Scientist: The target is a polyketide cyclase from Vagococcus, and the binder is an antibody Fv.
Target sequence: MKRQSIYQEILNFNVEEIWNIVINQEETSWRSDLIRTEILSEHTFKEYSVLGAKTTFKITKIMENQYYAFDMESSFFKGYWYGEFIQLGDQSTKIIFFEKIYFRNPLVYLMSFFKLHLKEIQKKYVEDLKKSLTNQKKELK
Starting antibody, heavy and light chains, each numbered straight along its sequence: VH: QVQLLESGAVLARPGTSVKISCKASGFYYSYYDDHWVKQRPGQGLEWIGGNEPAPGPPMYDPKFQGRVTITADTSTSTVFMELSSLRSEDTAVYYCARFVPPRTPYWGQGTLVTVSS VL: DIQMTQSPSSLSASVGDRVTITCKASQDASNILSWYQQKPEKAPKSLIYYATLLRDGVPSRFSGSGSGTDYTLTISSLQPEDFATYYCLQDSITPETFGGGTKVEIK

Structure prediction before any mutation:
Amino acid sequence: MKRQSIYQEILNFNVEEIWNIVINQEETSWRSDLIRTEILSEHTFKEYSVLGAKTTFKITKIMENQYYAFDMESSFFKGYWYGEFIQLGDQSTKIIFFEKIYFRNPLVYLMSFFKLHLKEIQKKYVEDLKKSLTNQKKELK
Amino acid sequence: QVQLLESGAVLARPGTSVKISCKASGFYYSYYDDHWVKQRPGQGLEWIGGNEPAPGPPMYDPKFQGRVTITADTSTSTVFMELSSLRSEDTAVYYCARFVPPRTPYWGQGTLVTVSS
Amino acid sequence: DIQMTQSPSSLSASVGDRVTITCKASQDASNILSWYQQKPEKAPKSLIYYATLLRDGVPSRFSGSGSGTDYTLTISSLQPEDFATYYCLQDSITPETFGGGTKVEIK
């Protein structure tokens, strides 16, 4: 019982700027969907969503400025996420974010088609990311 | 690099079973999906079933449900597909494929199964 | 189940021609769509993943486009080695389904 989604966009920012926000699990206030993030170990963190969801993440691969991946687990599902970061120019980066979710039972799986909109969640994440990137440029003055 | 090596060609009689192996090497991912694909002579590709995620419980196309069994031996990095109650239309090449993020599936070389009386 | 309708089933073209192959899904495939090239008596070779991404080592004359239910493989300038059969595959929803294939013959 799986669901998956991919999100791709070209962002008008340098790859390092995007990477440094995405990789930093110690500062996640830019995320509008989170109450907080708790670092559990060097490669493990936990997110507390505004809707009450608690999700544990285990980092599985880091390739600086290129690739970031982690496993995800909650009471409702397990899965994984990865991001590719492709530098197209000094201020142009293609991001490719993918996630795959495996549900623990059939009823949760059926309900997910009405309550879990993976593409919209990915869009919101990228919207928050773009806001954070724009604010950082304003603060450089 | 991911490499998939399938077992050799099989000549079988109708009504019997065949078990094909697919040995994987060159990967390190925690999650991956294993797939089996059928191709009859001169025909297109047809999905049989797979483990999503491997080595978890298999899922099958309804056309093969009840005749196909997909199993795995994680200690040898080998996936197996057993097809029972063989018929003449089961004469085909059988491929294993593995999705390893972020890449699309890697393919085995194919196993020819010939069903003849 | 998602049904994949691939067209055309075959085509003939000259070296240098632009070739376009389409796959239509019966419902949204969420860009989890791959393109494969298969030569006679060989295993399929991955060309495009996630609808648009070119796999390493695949010539840049190959490109993928589309979203939702409509997907396209384009060969911008056909070469003699591109004579093959091409398949799309959706992996958005189980069971996975292939398109019927497109045989490309070079005149």
The structures are predicted, and the binding changes come from a computational model that scores those interfaces; nothing here is measured. Taking the starting design as the template, how do the mutations heavy Y31L, heavy F99I, heavy P102A and light I32T together alter its interaction with the target?

Colleague: The interaction is predicted to be diminished, so the template stays. In it, heavy Y31 in CDR-H1 packs against target D71, G79 and Y80, heavy P102 in CDR-H3 against target Y67, Y82 and E84, and light I32 in CDR-L1 against target Q4 and I6. Heavy F99 has no steady contact. The variant's pose is too uncertain to read new contacts from. A likely factor is lost nonpolar or aromatic surface, but the trial can't say which mutation matters most.

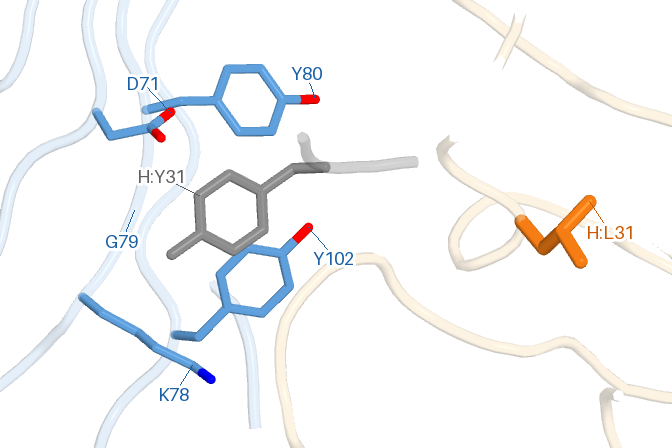
Heavy Y31L laid onto the earlier design's pose, with the old side chain in gray, the new one in orange and target residues D71, K78, G79, Y80 and Y102 in blue. In every panel, a dashed line is a polar contact in that particular model; the text counts only contacts that most of the models share.

Scientist: Next is light T94D alone, in CDR-L3. Does it bind more tightly or more loosely than the template?

Colleague: Neither; it is predicted to bind about as well, and the template is unchanged. Light T94 only grazes target K2, whereas D94 forms a salt bridge with it. Meanwhile heavy E52 in CDR-H2 stops packing on K2 and packs on target Y102 instead. Since heavy E52 and light D91 already pair with K2 in the template, a further acid there may simply add little.

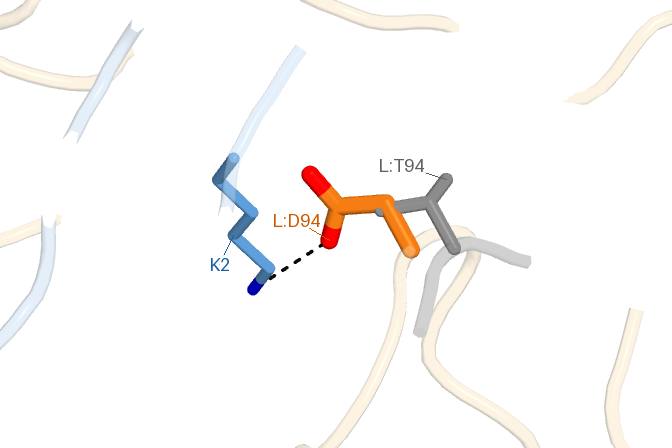
Light T94D beside target residue K2.

Scientist: True or false: heavy P102I with light D91N binds less tightly than the template?

Colleague: True, it is predicted to bind less tightly, so neither mutation is kept. Heavy P102 packs on target Y67, Y82 and E84. Light D91, in CDR-L3, has a salt bridge with target K2, and its backbone hydrogen-bonds to target Q4. The new pose is unreliable. Asparagine is neutral and can't replace the salt bridge, which may account for part of the loss. Isoleucine is still nonpolar, so the contacts don't explain what it contributes.

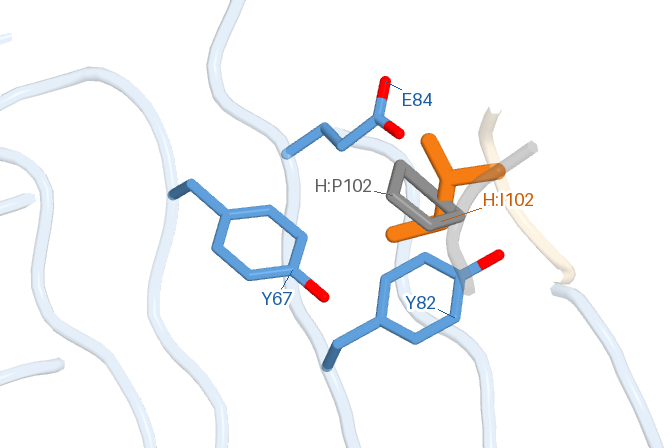
Heavy P102I laid onto the earlier design's pose, with target residues Y67, Y82 and E84.

Scientist: If heavy Y29F, light N31D, light L53S and light T94D were the only differences from the template, would binding remain the same?

Colleague: No, it is predicted to increase, and all four mutations enter the template. In CDR-L2, light L53 packs on target I96, while S53 hydrogen-bonds to target Q8 and K94. Light D94 forms a salt bridge with target K2 as light D91 loses its own. Heavy F29 in CDR-H1 now lightly touches target K61, and light D31 in CDR-L1 grazes target I6 just as N31 did. Elsewhere, heavy E52 packs on target Y102 where heavy P53 no longer does, heavy P55 packs on target K78, and light Y49 hydrogen-bonds to target E84. The polar serine plausibly suits Q8 and K94 better than leucine. T94D alone made no clear difference, so the gain probably needs the other mutations, but none can be singled out.

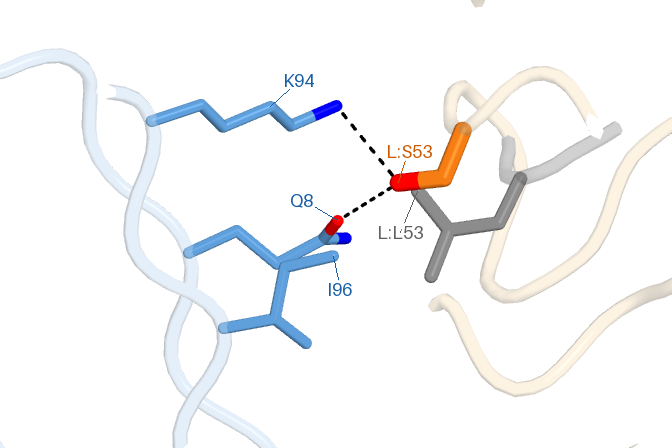
Light L53S, with target residues Q8, K94 and I96.

Scientist: From that new template, how do heavy Y31R, heavy P55S, heavy P102T and light S30Y alter the interaction?

Colleague: It is predicted to be greatly diminished, and the template stays. There, heavy Y31 packs on target D71 and Y80, heavy P55 on target K78, and heavy P102 on target Y67, Y82 and E84; light S30 only grazes target I6. No replacement contact can be trusted, because the model doesn't settle on a pose. Threonine is more polar than proline, which may suit the P102 site poorly, but four simultaneous changes leave the blame unassigned.

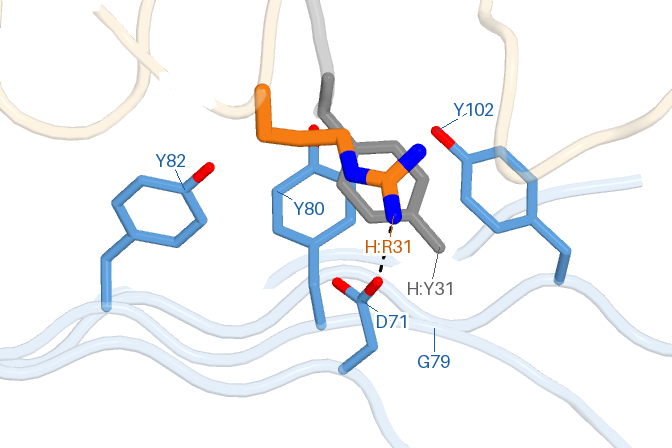
Heavy Y31R, with target residues D71, G79, Y80, Y82 and Y102.

Scientist: Does light I93V, in CDR-L3, bind more tightly or more loosely than the template?

Colleague: More loosely, by prediction, so isoleucine stays. Neither I93 nor V93 has a steady contact with the target. The one listed change is that light Y49, a framework residue, no longer packs on target E84. Valine is slightly smaller, so the effect may be indirect, but the contacts don't really explain it.

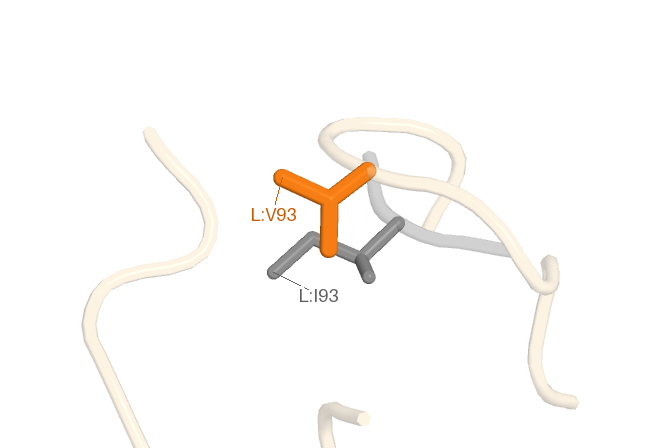
Light I93V, with no target residue close enough to be drawn.

Scientist: True or false: heavy E52V, light D31F, light Y49R and light Y50I together bind less tightly than the template?

Colleague: True, and the predicted loss is large; none is kept. Heavy E52 holds salt bridges with target K2 and K100 and a hydrogen bond to target Y102. V52 keeps only packing on Y102. Light Y50 in CDR-L2 gives up its hydrogen bonds to target Q8 and Y82 and its packing on Y82, though I50 still packs on target I6 and I96. Light R49 exchanges a hydrogen bond and packing on target E84 for a salt bridge, and light F31 packs on target Q8. Light D91 regains a salt bridge with K2, but light T52 loses its hydrogen bond to target K94. Losing the acid opposite two lysines is a plausible major cost, though not an isolated one.

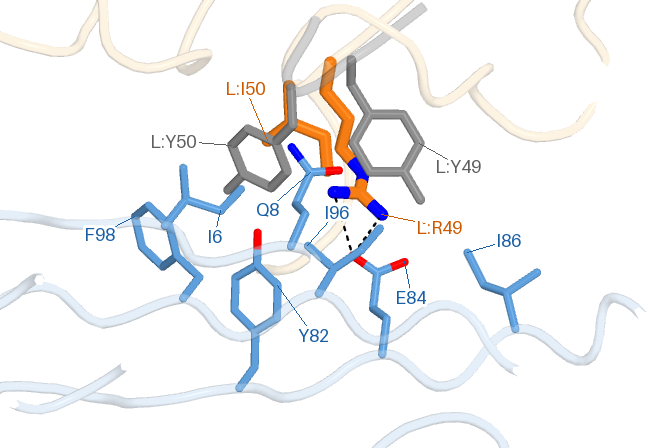
Light Y50I and light Y49R, with target residues I6, Q8, Y82, E84, I86, I96 and F98.

Scientist: If heavy R103K and light Y49H were the only differences, would binding remain the same?

Colleague: No, it is predicted to decrease sharply, and the template is untouched. Light Y49 hydrogen-bonds to and packs on target E84; H49 has no steady contact. In CDR-H3, heavy R103 merely grazes target Y82, and K103 loses even that. Light I32 gains packing on target F98 and light D91 a salt bridge with target K2, evidently without compensating. The lost tyrosine contacts are the likelier cause, but the pair was not separated.

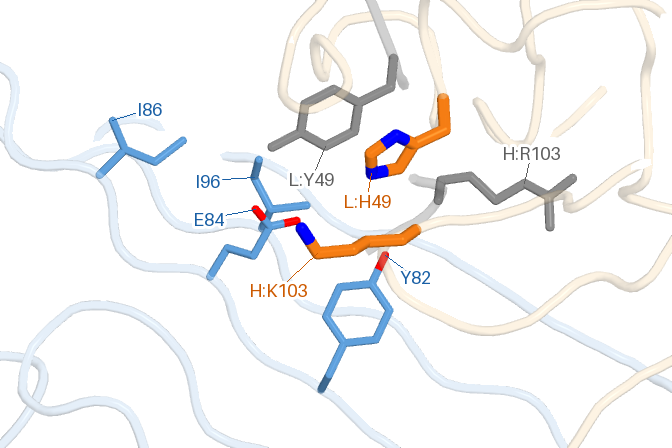
Light Y49H and heavy R103K, with target residues Y82, E84, I86 and I96.

Scientist: How do heavy P101E and heavy R103L, both in CDR-H3, alter the interaction?

Colleague: The interaction is predicted to be diminished, so both are dropped. Heavy E101 still packs on target Y80 and Y82, as P101 did, and heavy L103 touches target Q4 instead of Y82. But the whole pose shifts. Heavy E52 loses its salt bridge with target K2 and hydrogen-bonds to the backbone of target M1, where heavy M59 now packs. Heavy P55 leaves target K78 and heavy P102 leaves target Y67, while light D91 picks up K2. The shift itself may be the cost, since the contacts at position 101 survive.

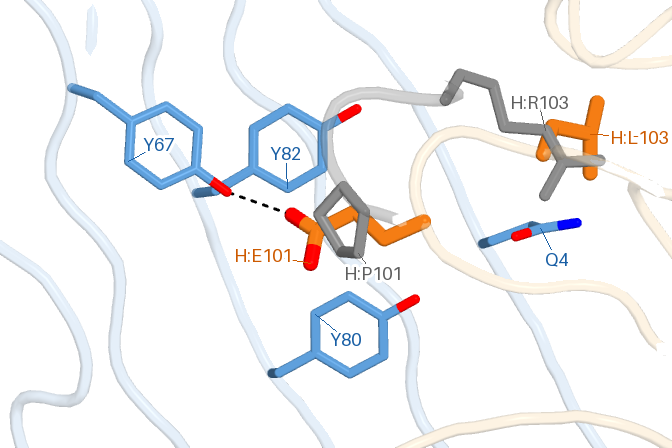
Heavy P101E and heavy R103L, with target residues Q4, Y67, Y80 and Y82.

Scientist: Heavy P102N comes alone. Does it bind more tightly or more loosely?

Colleague: Much more loosely, by prediction; P102 stays. The proline packs on target Y67, Y82 and E84, and with asparagine the model gives no dependable pose. Asparagine's polarity may suit this partly aromatic patch poorly. With nothing else altered, the loss belongs to this mutation.

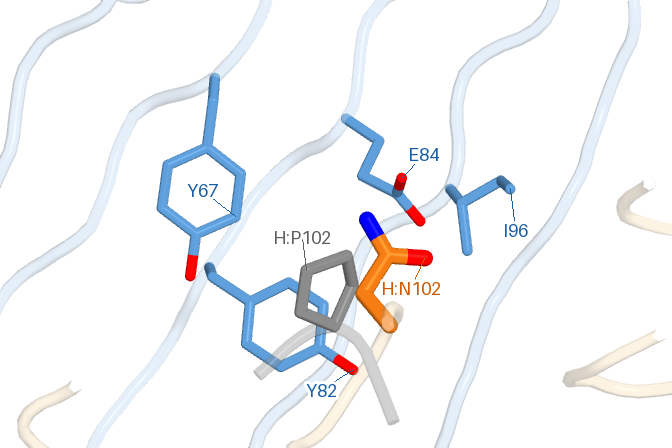
Heavy P102N laid onto the earlier design's pose, with target residues Y67, Y82, E84 and I96.

Scientist: True or false: light S30T, light D31N, light T52I and light S92F together bind less tightly than the template?

Colleague: True, they are predicted to bind less tightly, and none is adopted. Light T52 in CDR-L2 hydrogen-bonds to target K94; I52 packs on target Q8 instead. Light S92 in CDR-L3 makes a backbone hydrogen bond to target Q4, and F92 only grazes that residue. Light T30 still touches target I6, light N31 shifts its light touch from I6 to Q8, and heavy P55 loses target K78. Isoleucine can't hydrogen-bond through its side chain, a plausible part of the loss, but the mutations were tested together.

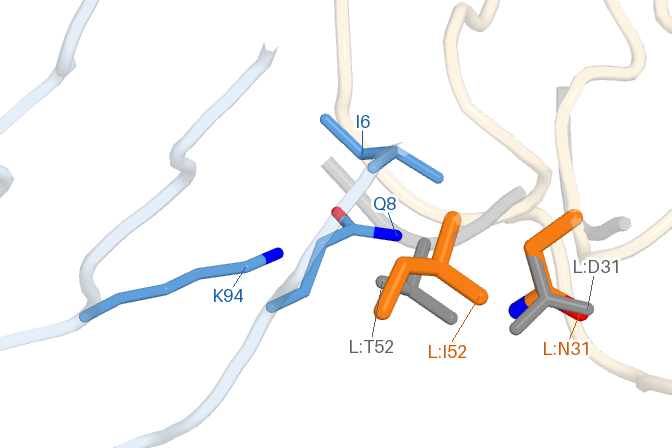
Light T52I and light D31N, with target residues I6, Q8 and K94.

Scientist: If heavy P101T and light Y50S were the only differences, would binding remain the same?

Colleague: No, it is predicted to decrease, so the template stands. Light Y50 packs on target I6, Y82 and I96 and hydrogen-bonds to Q8 and Y82; S50 only brushes I6 and Q8. Heavy T101 packs on target Y82 and F98 rather than Y80 and Y82. The pose shifts, and heavy P102 loses all its packing on target Y67, Y82 and E84. Heavy Y28, F29 and P53 gain packing on target K61, Y82 and Y102 respectively. Serine is far smaller than tyrosine, which probably contributes.

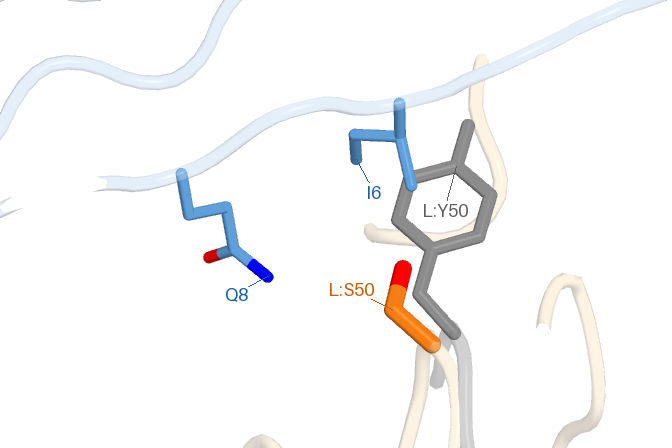
Light Y50S, with the old binder laid onto the new pose and target residues I6 and Q8.

Scientist: How do heavy Y31R and light D91S alter the interaction?

Colleague: It is predicted to be enhanced, and both mutations join the template. Heavy Y31 packs on target D71 and Y80; R31 forms a salt bridge with D71 and still packs on Y80. Light D91 had no salt bridge in this template, and S91 keeps the backbone hydrogen bond to target Q4. Heavy P55 moves from target K78 to Y102. Arginine's positive charge opposite D71 is a reasonable explanation, though the two mutations were not separated.

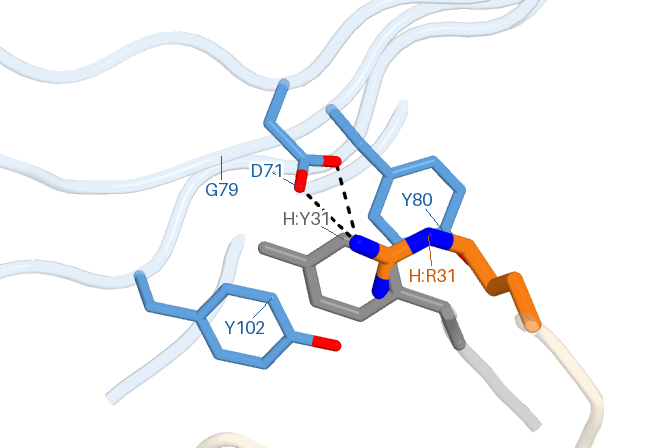
Heavy Y31R, with target residues D71, G79, Y80 and Y102.

Scientist: Against this updated template, do heavy F29D, heavy P101R, heavy P102A and light I32V bind more tightly or more loosely?

Colleague: Much more loosely, by prediction, and all four are discarded. Heavy R101 packs on target Y67 and Y82, and its backbone hydrogen-bonds to Y82, but it lies near target K61, which is also positive. Heavy A102 packs on target F98 instead of Y67, Y82 and E84. Heavy D29 loses the light touch on K61, while light V32 still packs on target Q4 and I6 and adds S5. In the shifted pose, light S30 reaches S5 and I6 and light D31 pairs with target K119, but light Y49, T52 and S92 lose their hydrogen bonds to target E84, K94 and Q4. Repulsion near K61 may contribute, alongside those losses.

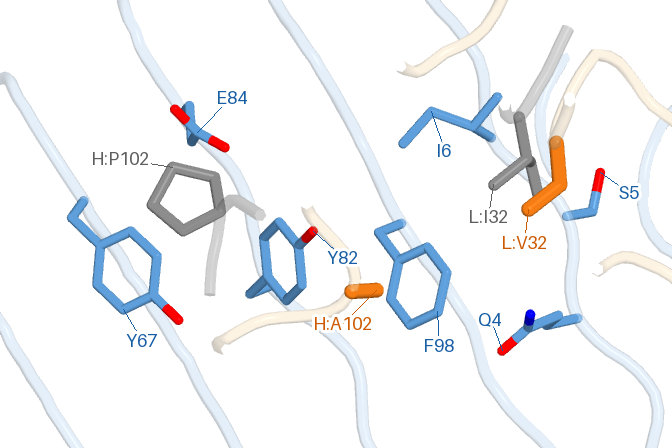
Light I32V and heavy P102A, with target residues Q4, S5, I6, Y67, Y82, E84 and F98.

Scientist: True or false: heavy P101R by itself binds less tightly than the template?

Colleague: True, it is predicted to bind less tightly, so P101 remains. The proline packs on target Y82, whereas R101 packs on target Y80 and heavy R31 loses its own packing there. Two large, positively charged side chains may compete for that spot.

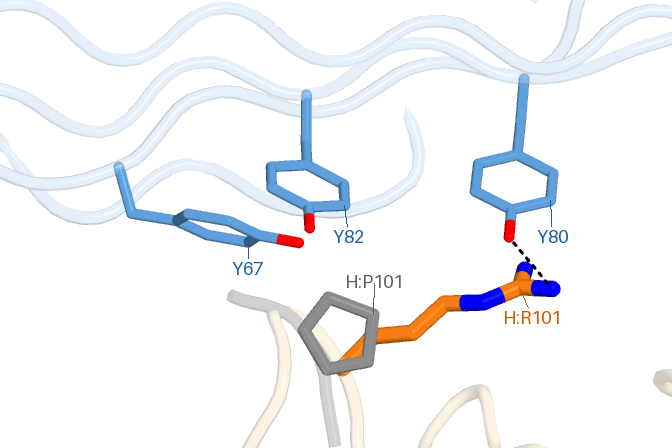
Heavy P101R, with target residues Y67, Y80 and Y82.

Scientist: If light D94E were the only difference, would binding remain the same?

Colleague: No, it is predicted to increase, and E94 enters the template. Both acids form a salt bridge with target K2, so the contacts don't show where the gain comes from. Glutamate is longer by one carbon and may suit K2 better.

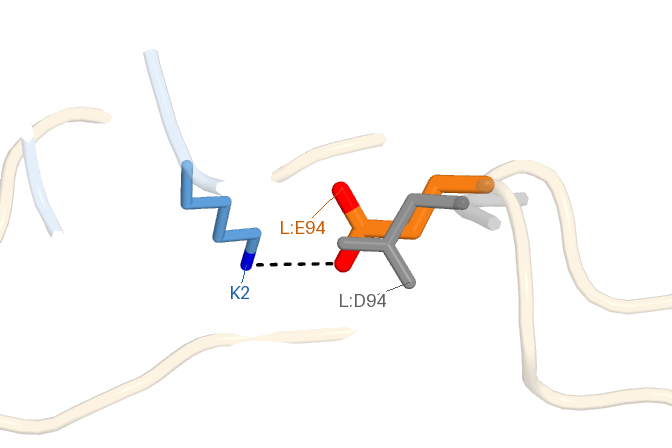
Light D94E beside target residue K2.

Scientist: Which design is the overall best?

Colleague: This last template, predicted to bind far better than the start, with a confidently modelled interface. It carries heavy Y29F and Y31R, and light N31D, L53S, D91S and T94E.
Best design, heavy and light chains: VH: QVQLLESGAVLARPGTSVKISCKASGFYFSRYDDHWVKQRPGQGLEWIGGNEPAPGPPMYDPKFQGRVTITADTSTSTVFMELSSLRSEDTAVYYCARFVPPRTPYWGQGTLVTVSS VL: DIQMTQSPSSLSASVGDRVTITCKASQDASDILSWYQQKPEKAPKSLIYYATSLRDGVPSRFSGSGSGTDYTLTISSLQPEDFATYYCLQSSIEPETFGGGTKVEIK

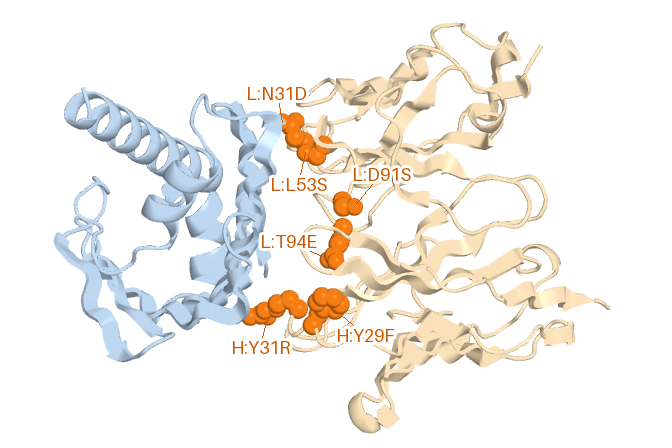
The whole final complex, with the target in pale blue, the binder in pale orange and the side chains that differ from the start as orange spheres.

Scientist: So what does this target want from a binder?

Colleague: The predictions favor matching its charges. Heavy E52 faces K2 and K100, and light E94 faces K2; an acid at 94 helped only once other changes were in place, and glutamate then beat aspartate. Heavy R31 suits D71, though it gained only alongside D91S and failed in an earlier bundle.

They also favor keeping heavy P102 against Y82 and E84. Asparagine alone was costly there, and alanine, isoleucine and threonine all sat in losing bundles. Heavy P101 is best kept too: arginine alone lost, as did the bundles with glutamate and threonine.

On the light chain, the favored pattern is tyrosine at 49 for E84, tyrosine at 50 for I6, I96, Q8 and Y82, and small polar side chains at 52 and 53 for Q8 and K94. The support for those comes from combined changes, so it is less certain. Light S91 and S92 reach Q4 through their backbones, and light I93 is worth keeping even though it has no steady contact.

What to avoid is a nonpolar side chain in place of heavy E52, extra positive charge at heavy 101, and shrinking light Y50. A new contact is no guarantee either: several losing variants gained some while giving up others.